# Reshaping a minibinder against ribosome-binding factor A

The target was ribosome-binding factor A from Bacteroidota: MSIAVTCSPMTGSTRQQRVAKLIQKEMSDIFQRDRRGLLDNAFLSIAEVRVSPDLSVAKLYISMMLVKDKQALLAKINDHKKEFRKLLGDKVGKQLRIVPEIVFYVDEVEENAQKLDDIINNLNIPPTE

The starting design was a 63-residue minibinder with three helices: DDREIREILRVEAERYGVKFSRRRVRRMVRLVKELMKRGPRDNPYYYAYLVFYYVVKRRRAAQ

Structure prediction before any mutation:
Amino acid sequence: MSIAVTCSPMTGSTRQQRVAKLIQKEMSDIFQRDRRGLLDNAFLSIAEVRVSPDLSVAKLYISMMLVKDKQALLAKINDHKKEFRKLLGDKVGKQLRIVPEIVFYVDEVEENAQKLDDIINNLNIPPTE
Amino acid sequence: DDREIREILRVEAERYGVKFSRRRVRRMVRLVKELMKRGPRDNPYYYAYLVFYYVVKRRRAAQ
Repeated sequence: MSIAVTCSPMTGSTRQQRVAKLIQKEMSDIFQRDRRGLLDNAFLSIAEVRVSPDLSVAKLYISMMLVKDKQALLAKINDHKKEFRKLLGDKVGKQLRIVPEIVFYVDEVEENAQKLDDIINNLNIPPTE
Repeated sequence: DDREIREILRVEAERYGVKFSRRRVRRMVRLVKELMKRGPRDNPYYYAYLVFYYVVKRRRAAQ
């Protein structure tokens, strides 16, 4: 597909991708800052955001590393989803007319994350430094 | 942008009470950039998280 034909970020599927990237960036920042109490110091990150075609719902898929009870942590995160949506709205409310509803899921693409872990091992990171 | 990746790594280190040498930070930034080139995702936060996990959390398990 040629991107030179019409390079418009405002197309329908492009809008979903743009909104998803914005939400992923801003929610990642929210998670990174002052999330110890809400996240139990768990090692997690937002791996993917999917936005519905009408932009009404955002599904956030959370990658969790070495978390033994992912369902308990997910439930805790979802208990705070309205708070996270409010924080998101404060950051993106000027950019989005409608802030989507937020739903968190465990990232089922953990097998692909293990393949990425193999790439990290091949890049020879010193374990002690 | 390297500055963005450094800031992400700095905040993660502060969050978990870990300090890195300037050399290690430089290597971690390089690794994040390499993963972004190879991986399916365009998200420096996710790749910084993977790199941080490998350097800090997995290293403890290997000891």

The site spanned the target's helix around K21 to R33, the strands and loops around F43 to A47 and S63 to L66, and its C-terminal helix and tail. Every structure and binding outcome here was computed, not measured. In each round, a script made replacements in the binder, starting from the running best.

## Round 1: Y45N

With Y45N in place, predicted binding was weaker than for the starting design. The binder's Y45, in helix 3, had rested against target S28, D29 and Q32. Asparagine offers much less packing surface, and the variant had no reliably modelled position on the target.

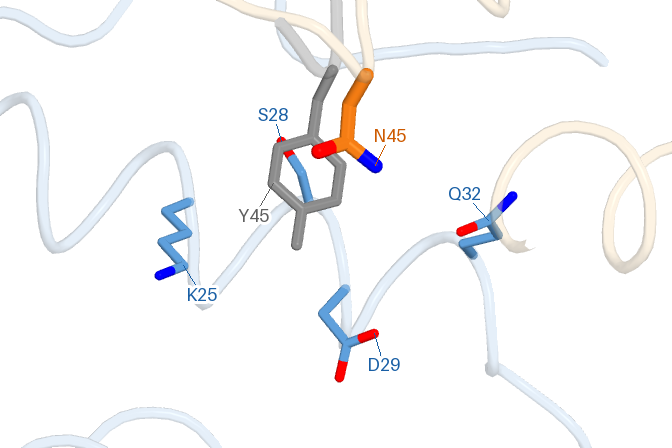
Y45N near target S28, D29 and Q32, with the old side chain gray, the new one orange and target residues blue. Only one of the repeated predictions is pictured each time, with dashes for its possible hydrogen bonds; only those that persist from model to model count as bonds in the text.

## Round 2: E12R

E12R improved predicted affinity and became the running best. In helix 1, glutamate had only grazed target Q32. Arginine lay against it and hydrogen-bonded to the backbone of target L44, probably helped by its longer reach and donor groups. The binder's R15 also gained backbone hydrogen bonds to target Q32 and D34.

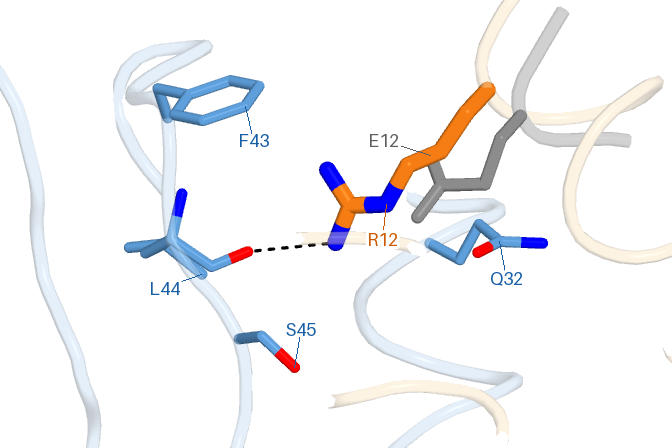
E12R near target Q32, F43 and L44.

## Round 3: Y45M

The predicted effect of Y45M was much weaker binding. Besides its packing, the tyrosine by now hydrogen-bonded to target D29. Methionine is hydrophobic but has neither ring nor hydroxyl, and no dependable complex emerged.

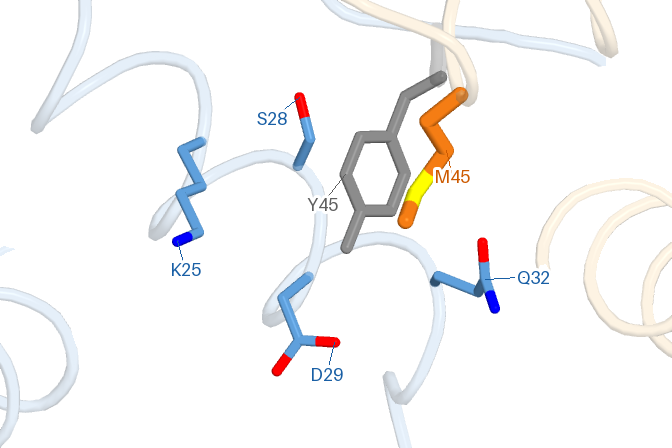
Y45M near target S28, D29 and Q32.

## Round 4: L31I and Y49D

Following L31I and Y49D, the modelled complex showed greatly impaired binding, and its arrangement was uncertain. The binder's L31, in helix 2, had touched target I120 and I125. Its Y49, in helix 3, had covered target F43 to S45, S63 and M65, hydrogen-bonding to S63. Exchanging that ring for a short acid was the likelier cause, though the replacements were not separated.

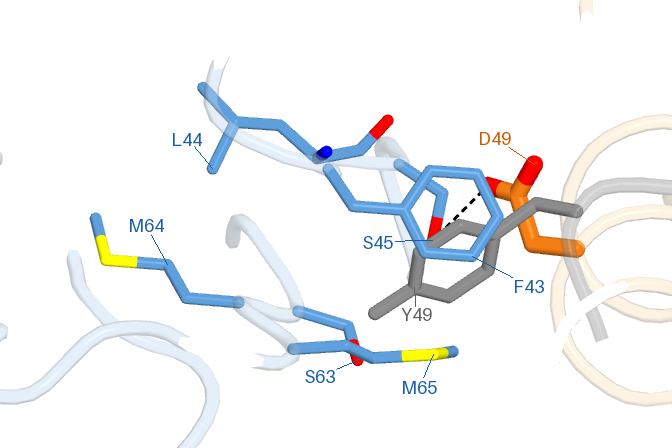
Y49D near target F43, S63 and M65.

## Round 5: E7S and Y54W

Under E7S and Y54W, predicted interaction was essentially unaffected. Serine in helix 1 gave up a salt bridge to target R33. Tryptophan in helix 3 extended the packing from target I120 to L116 and D117, and hydrogen-bonded to D117. Loss and gain may have cancelled, or neither mattered much.

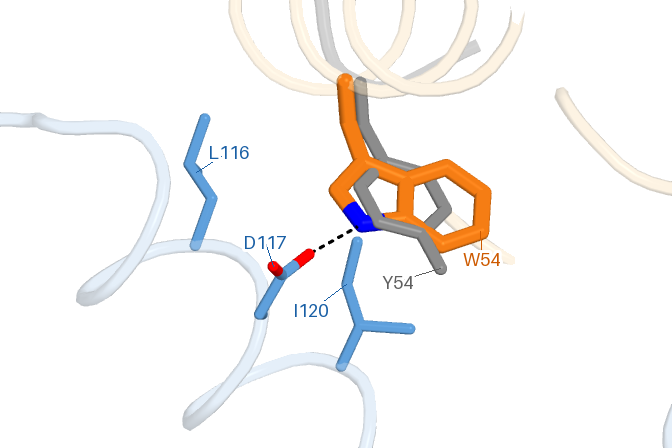
Y54W near target L116, D117 and I120.

## Round 6: R24Y and D42W

One would have expected the R24Y and D42W variant to bind more weakly than the running best. Tyrosine in helix 2 settled against target T128, which arginine had only brushed. The loop tryptophan leaned on target K21, but a salt bridge to K21 and a backbone hydrogen bond to target Q24 disappeared. The added packing apparently did not compensate.

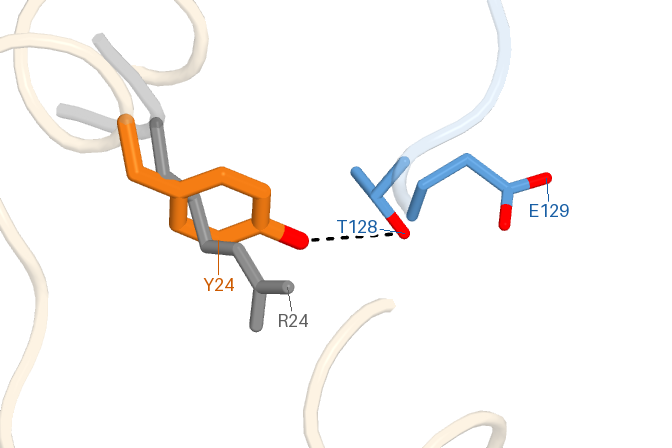
R24Y near target T128 and E129.

## Round 7: E34D

With E34D in place, predicted binding was about the same. The shorter acid in helix 2 drew back from target L123, while the binder's L31 picked up that contact, perhaps covering the loss.

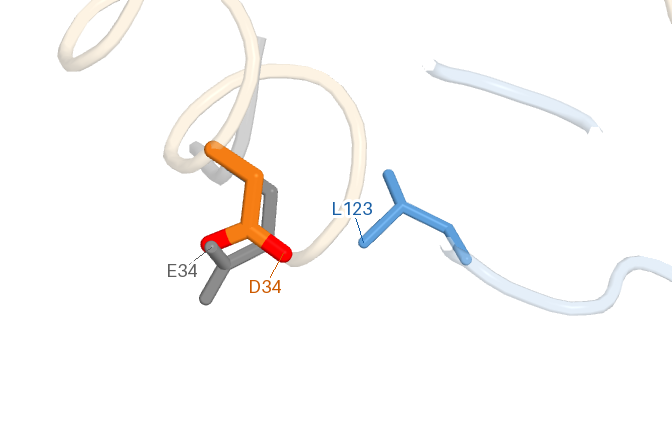
E34D near target L123.

## Round 8: Y54F

Y54F left predicted affinity about where it was. Phenylalanine kept the contact with target I120 and added L116 and D117, suggesting that the tyrosine hydroxyl was dispensable here.

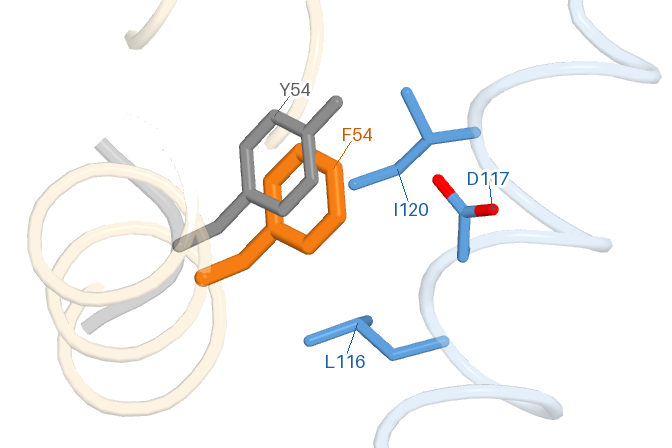
Y54F near target L116, D117 and I120.

## Round 9: L31A and A48G

The predicted effect of L31A and A48G was stronger binding, and both were carried forward. Alanine still touched target I125 but no longer I120. Position 48, in the binder's helix 3, had no lasting target contact either way. The contacts did not explain the gain.

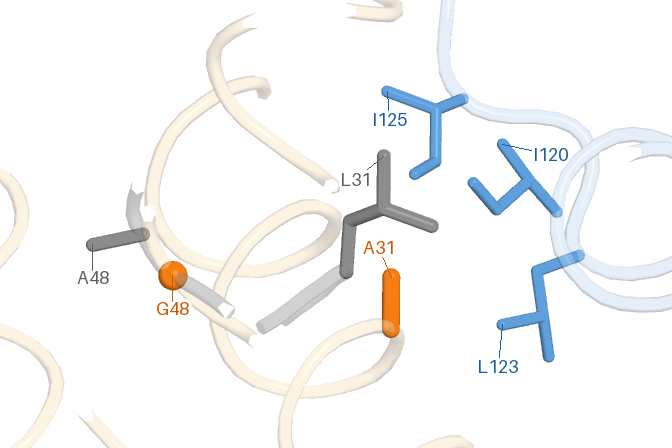
L31A and A48G, with target I120, L123 and I125.

## Round 10: A13S and L35A

Following A13S and L35A, the modelled complex showed improved binding and became the running best. Position 13, in helix 1, made no steady contact. Alanine in helix 2 largely gave up leucine's packing against target L116 and I119, while the binder's E34, Y54 and R58 gained contacts with target I119, A113 and I120, respectively. Less bulk may have let the helices settle differently, but neither replacement was tested alone.

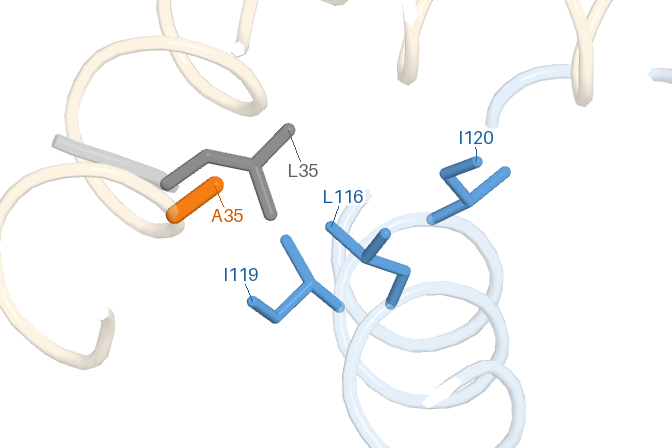
L35A near target L116, I119 and I120.

## Round 11: R59I

Under R59I, predicted interaction was little affected. Near the end of helix 3, isoleucine nestled against target P127, which arginine had scarcely reached. Extra packing on this tail seemed to offer little.

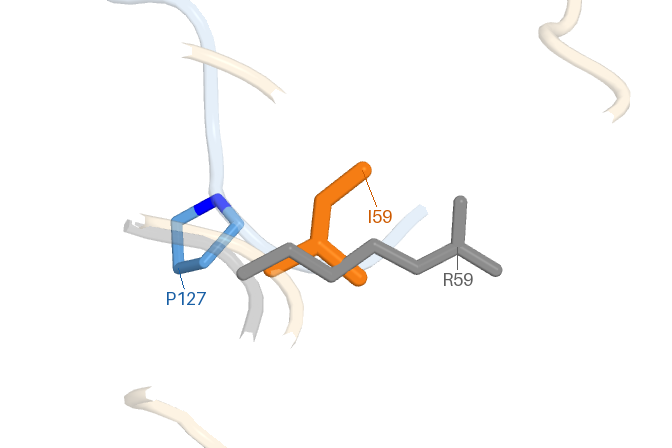
R59I near target P127.

## Round 12: R38P and R58M

One would have expected the R38P and R58M variant to bind more weakly. The binder's R38 had lain against target I119, and its R58 against I120 and N121, hydrogen-bonding to N121. Neither new residue held a contact. Proline may also have distorted the end of helix 2, since the following loop lost hydrogen bonds to target Q24, I46 and A47.

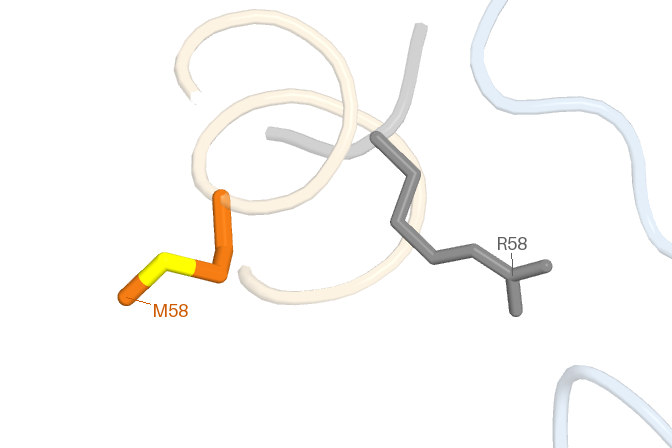
R58M, with the old binder laid onto the new pose and no target residue close enough to draw.

## Round 13: F20K and Y49Q

With F20K and Y49Q in place, predicted binding was far weaker. Binder loop position 20 had no steady contact before or after. Glutamine kept much of the tyrosine's packing, but hydrogen-bonded to target L44 and S45 instead of S63 and M64. Plausibly, it could not span the same surface as the ring.

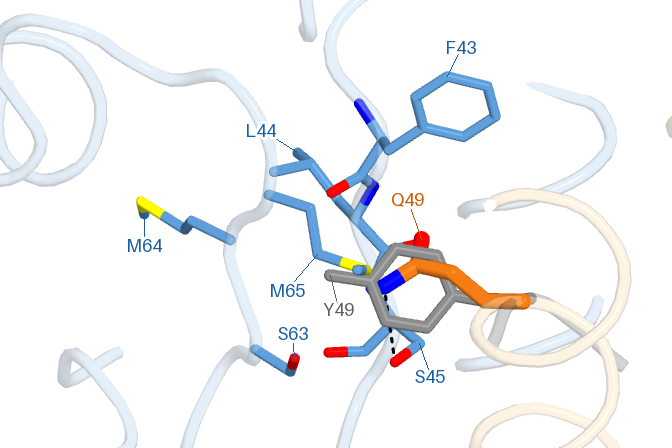
Y49Q near target L44, S45, S63 and M64.

## Round 14: I8L and R12L

I8L and R12L together sharply weakened predicted affinity. Binder position 8 traded a backbone hydrogen bond to target Q32 for packing. Leucine at 12 lost arginine's hydrogen bonds to target Q32 and L44, merely skimming F43. The binder's E7 also lost its salt bridge to target R33, suggesting that helix 1 had loosened.

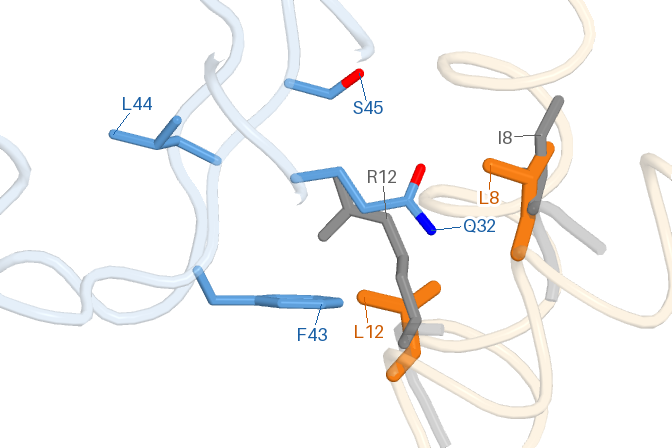
R12L and I8L near target Q32, F43 and L44.

## Round 15: R12Q and R59Y

The computed effect of R12Q and R59Y was weaker binding. Glutamine still lay against target Q32 but formed none of arginine's hydrogen bonds, while tyrosine gained packing on target P127. Since similar packing had been neutral in round 11, position 12 was the likelier cause.

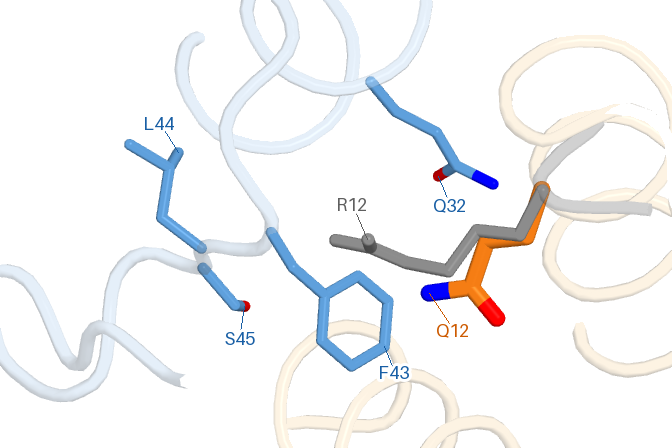
R12Q near target Q32 and L44.

## Round 16: Y45K

Following Y45K, predicted binding was greatly impaired, with no trustworthy placement on the target. Lysine might in principle pair with target D29, but like asparagine and methionine it lacks the flat ring that had rested on target S28, D29 and Q32.

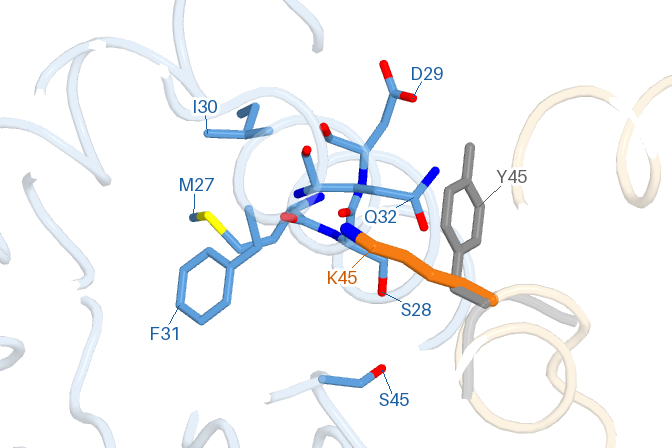
Y45K laid onto the earlier design's pose, near target S28, D29 and Q32.

## Round 17: Y49R

Under Y49R, predicted interaction was strongly disfavoured, and the binder could not be placed with confidence. Tyrosine had combined packing on target F43 and M65 with hydrogen bonds to S63 and M64. A flexible, charged chain probably suited this partly hydrophobic patch poorly.

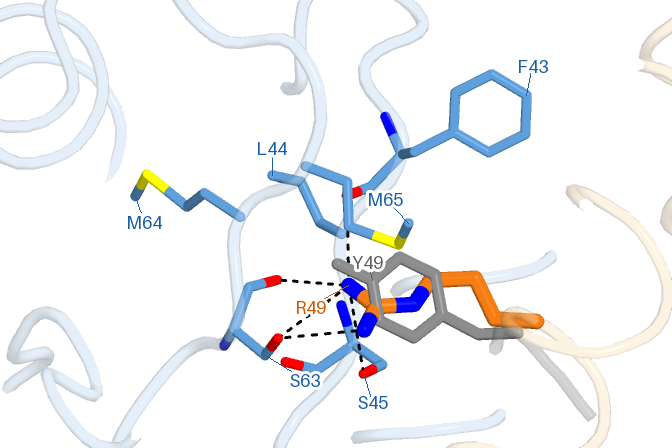
Y49R near target F43, S63, M64 and M65.

## Round 18: F20R

One would have expected the F20R variant to bind about as tightly as the running best. Neither side chain engaged the target steadily, although contacts shifted along the binder's helix 3. This tolerance pointed further toward Y49Q as the problem in round 13.

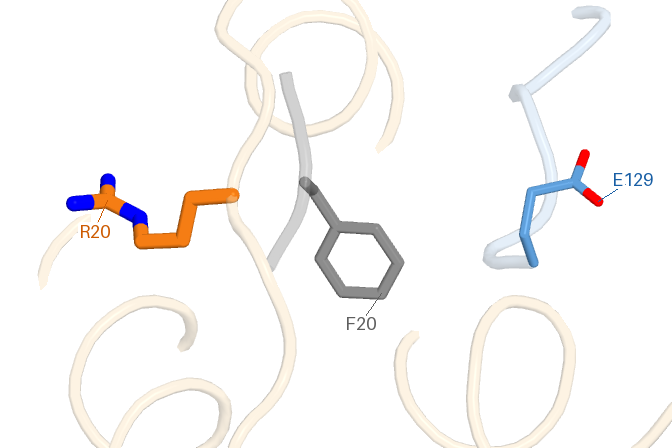
F20R with target E129.

## Round 19: E4K and Y54R

With E4K and Y54R in place, predicted binding was about the same. Lysine in helix 1 lost a marginal contact with target K25. Arginine kept the packing on target I120 and formed a salt bridge with D117, perhaps offsetting lost contacts with A113 and L116.

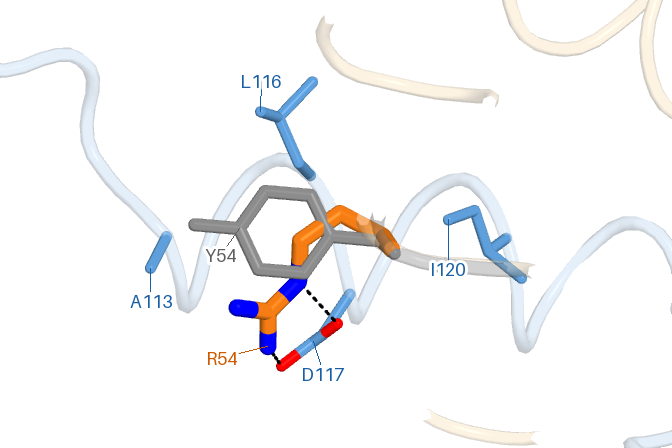
Y54R near target A113, L116, D117 and I120.

## The final design and what the target wants

The overall best came from round 10 and carried E12R, A13S, L31A, L35A and A48G: DDREIREILRVRSERYGVKFSRRRVRRMVRAVKEAMKRGPRDNPYYYGYLVFYYVVKRRRAAQ

Its interface was confidently modelled, and its predicted binding was far stronger than at the start.

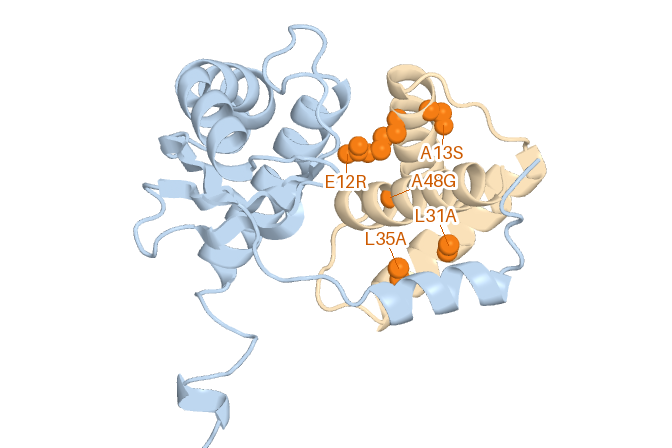
The final complex, with the target pale blue, the binder pale orange and side chains that differ from the start as orange spheres.

The predictions favoured tyrosine at binder positions 45 and 49, the first against target S28, D29 and Q32, the second across target F43 to S45 and S63 to M65. They also favoured arginine at binder position 12, donating hydrogen bonds to target Q32 and the L44 backbone.

Support appeared to come from the binder's D42, opposite target K21, and its R38 and R58, against the target's C-terminal helix. Alanines at binder positions 31 and 35 suited that helix too. All of this evidence came from paired replacements. Binder position 54 accepted several large side chains that reached target I120, and positions 20, 34 and 59 tolerated change.

The predictions argued against removing the ring at binder position 45 or 49, shortening R12, and probably putting proline at 38. They gave no reason to add packing merely for its own sake.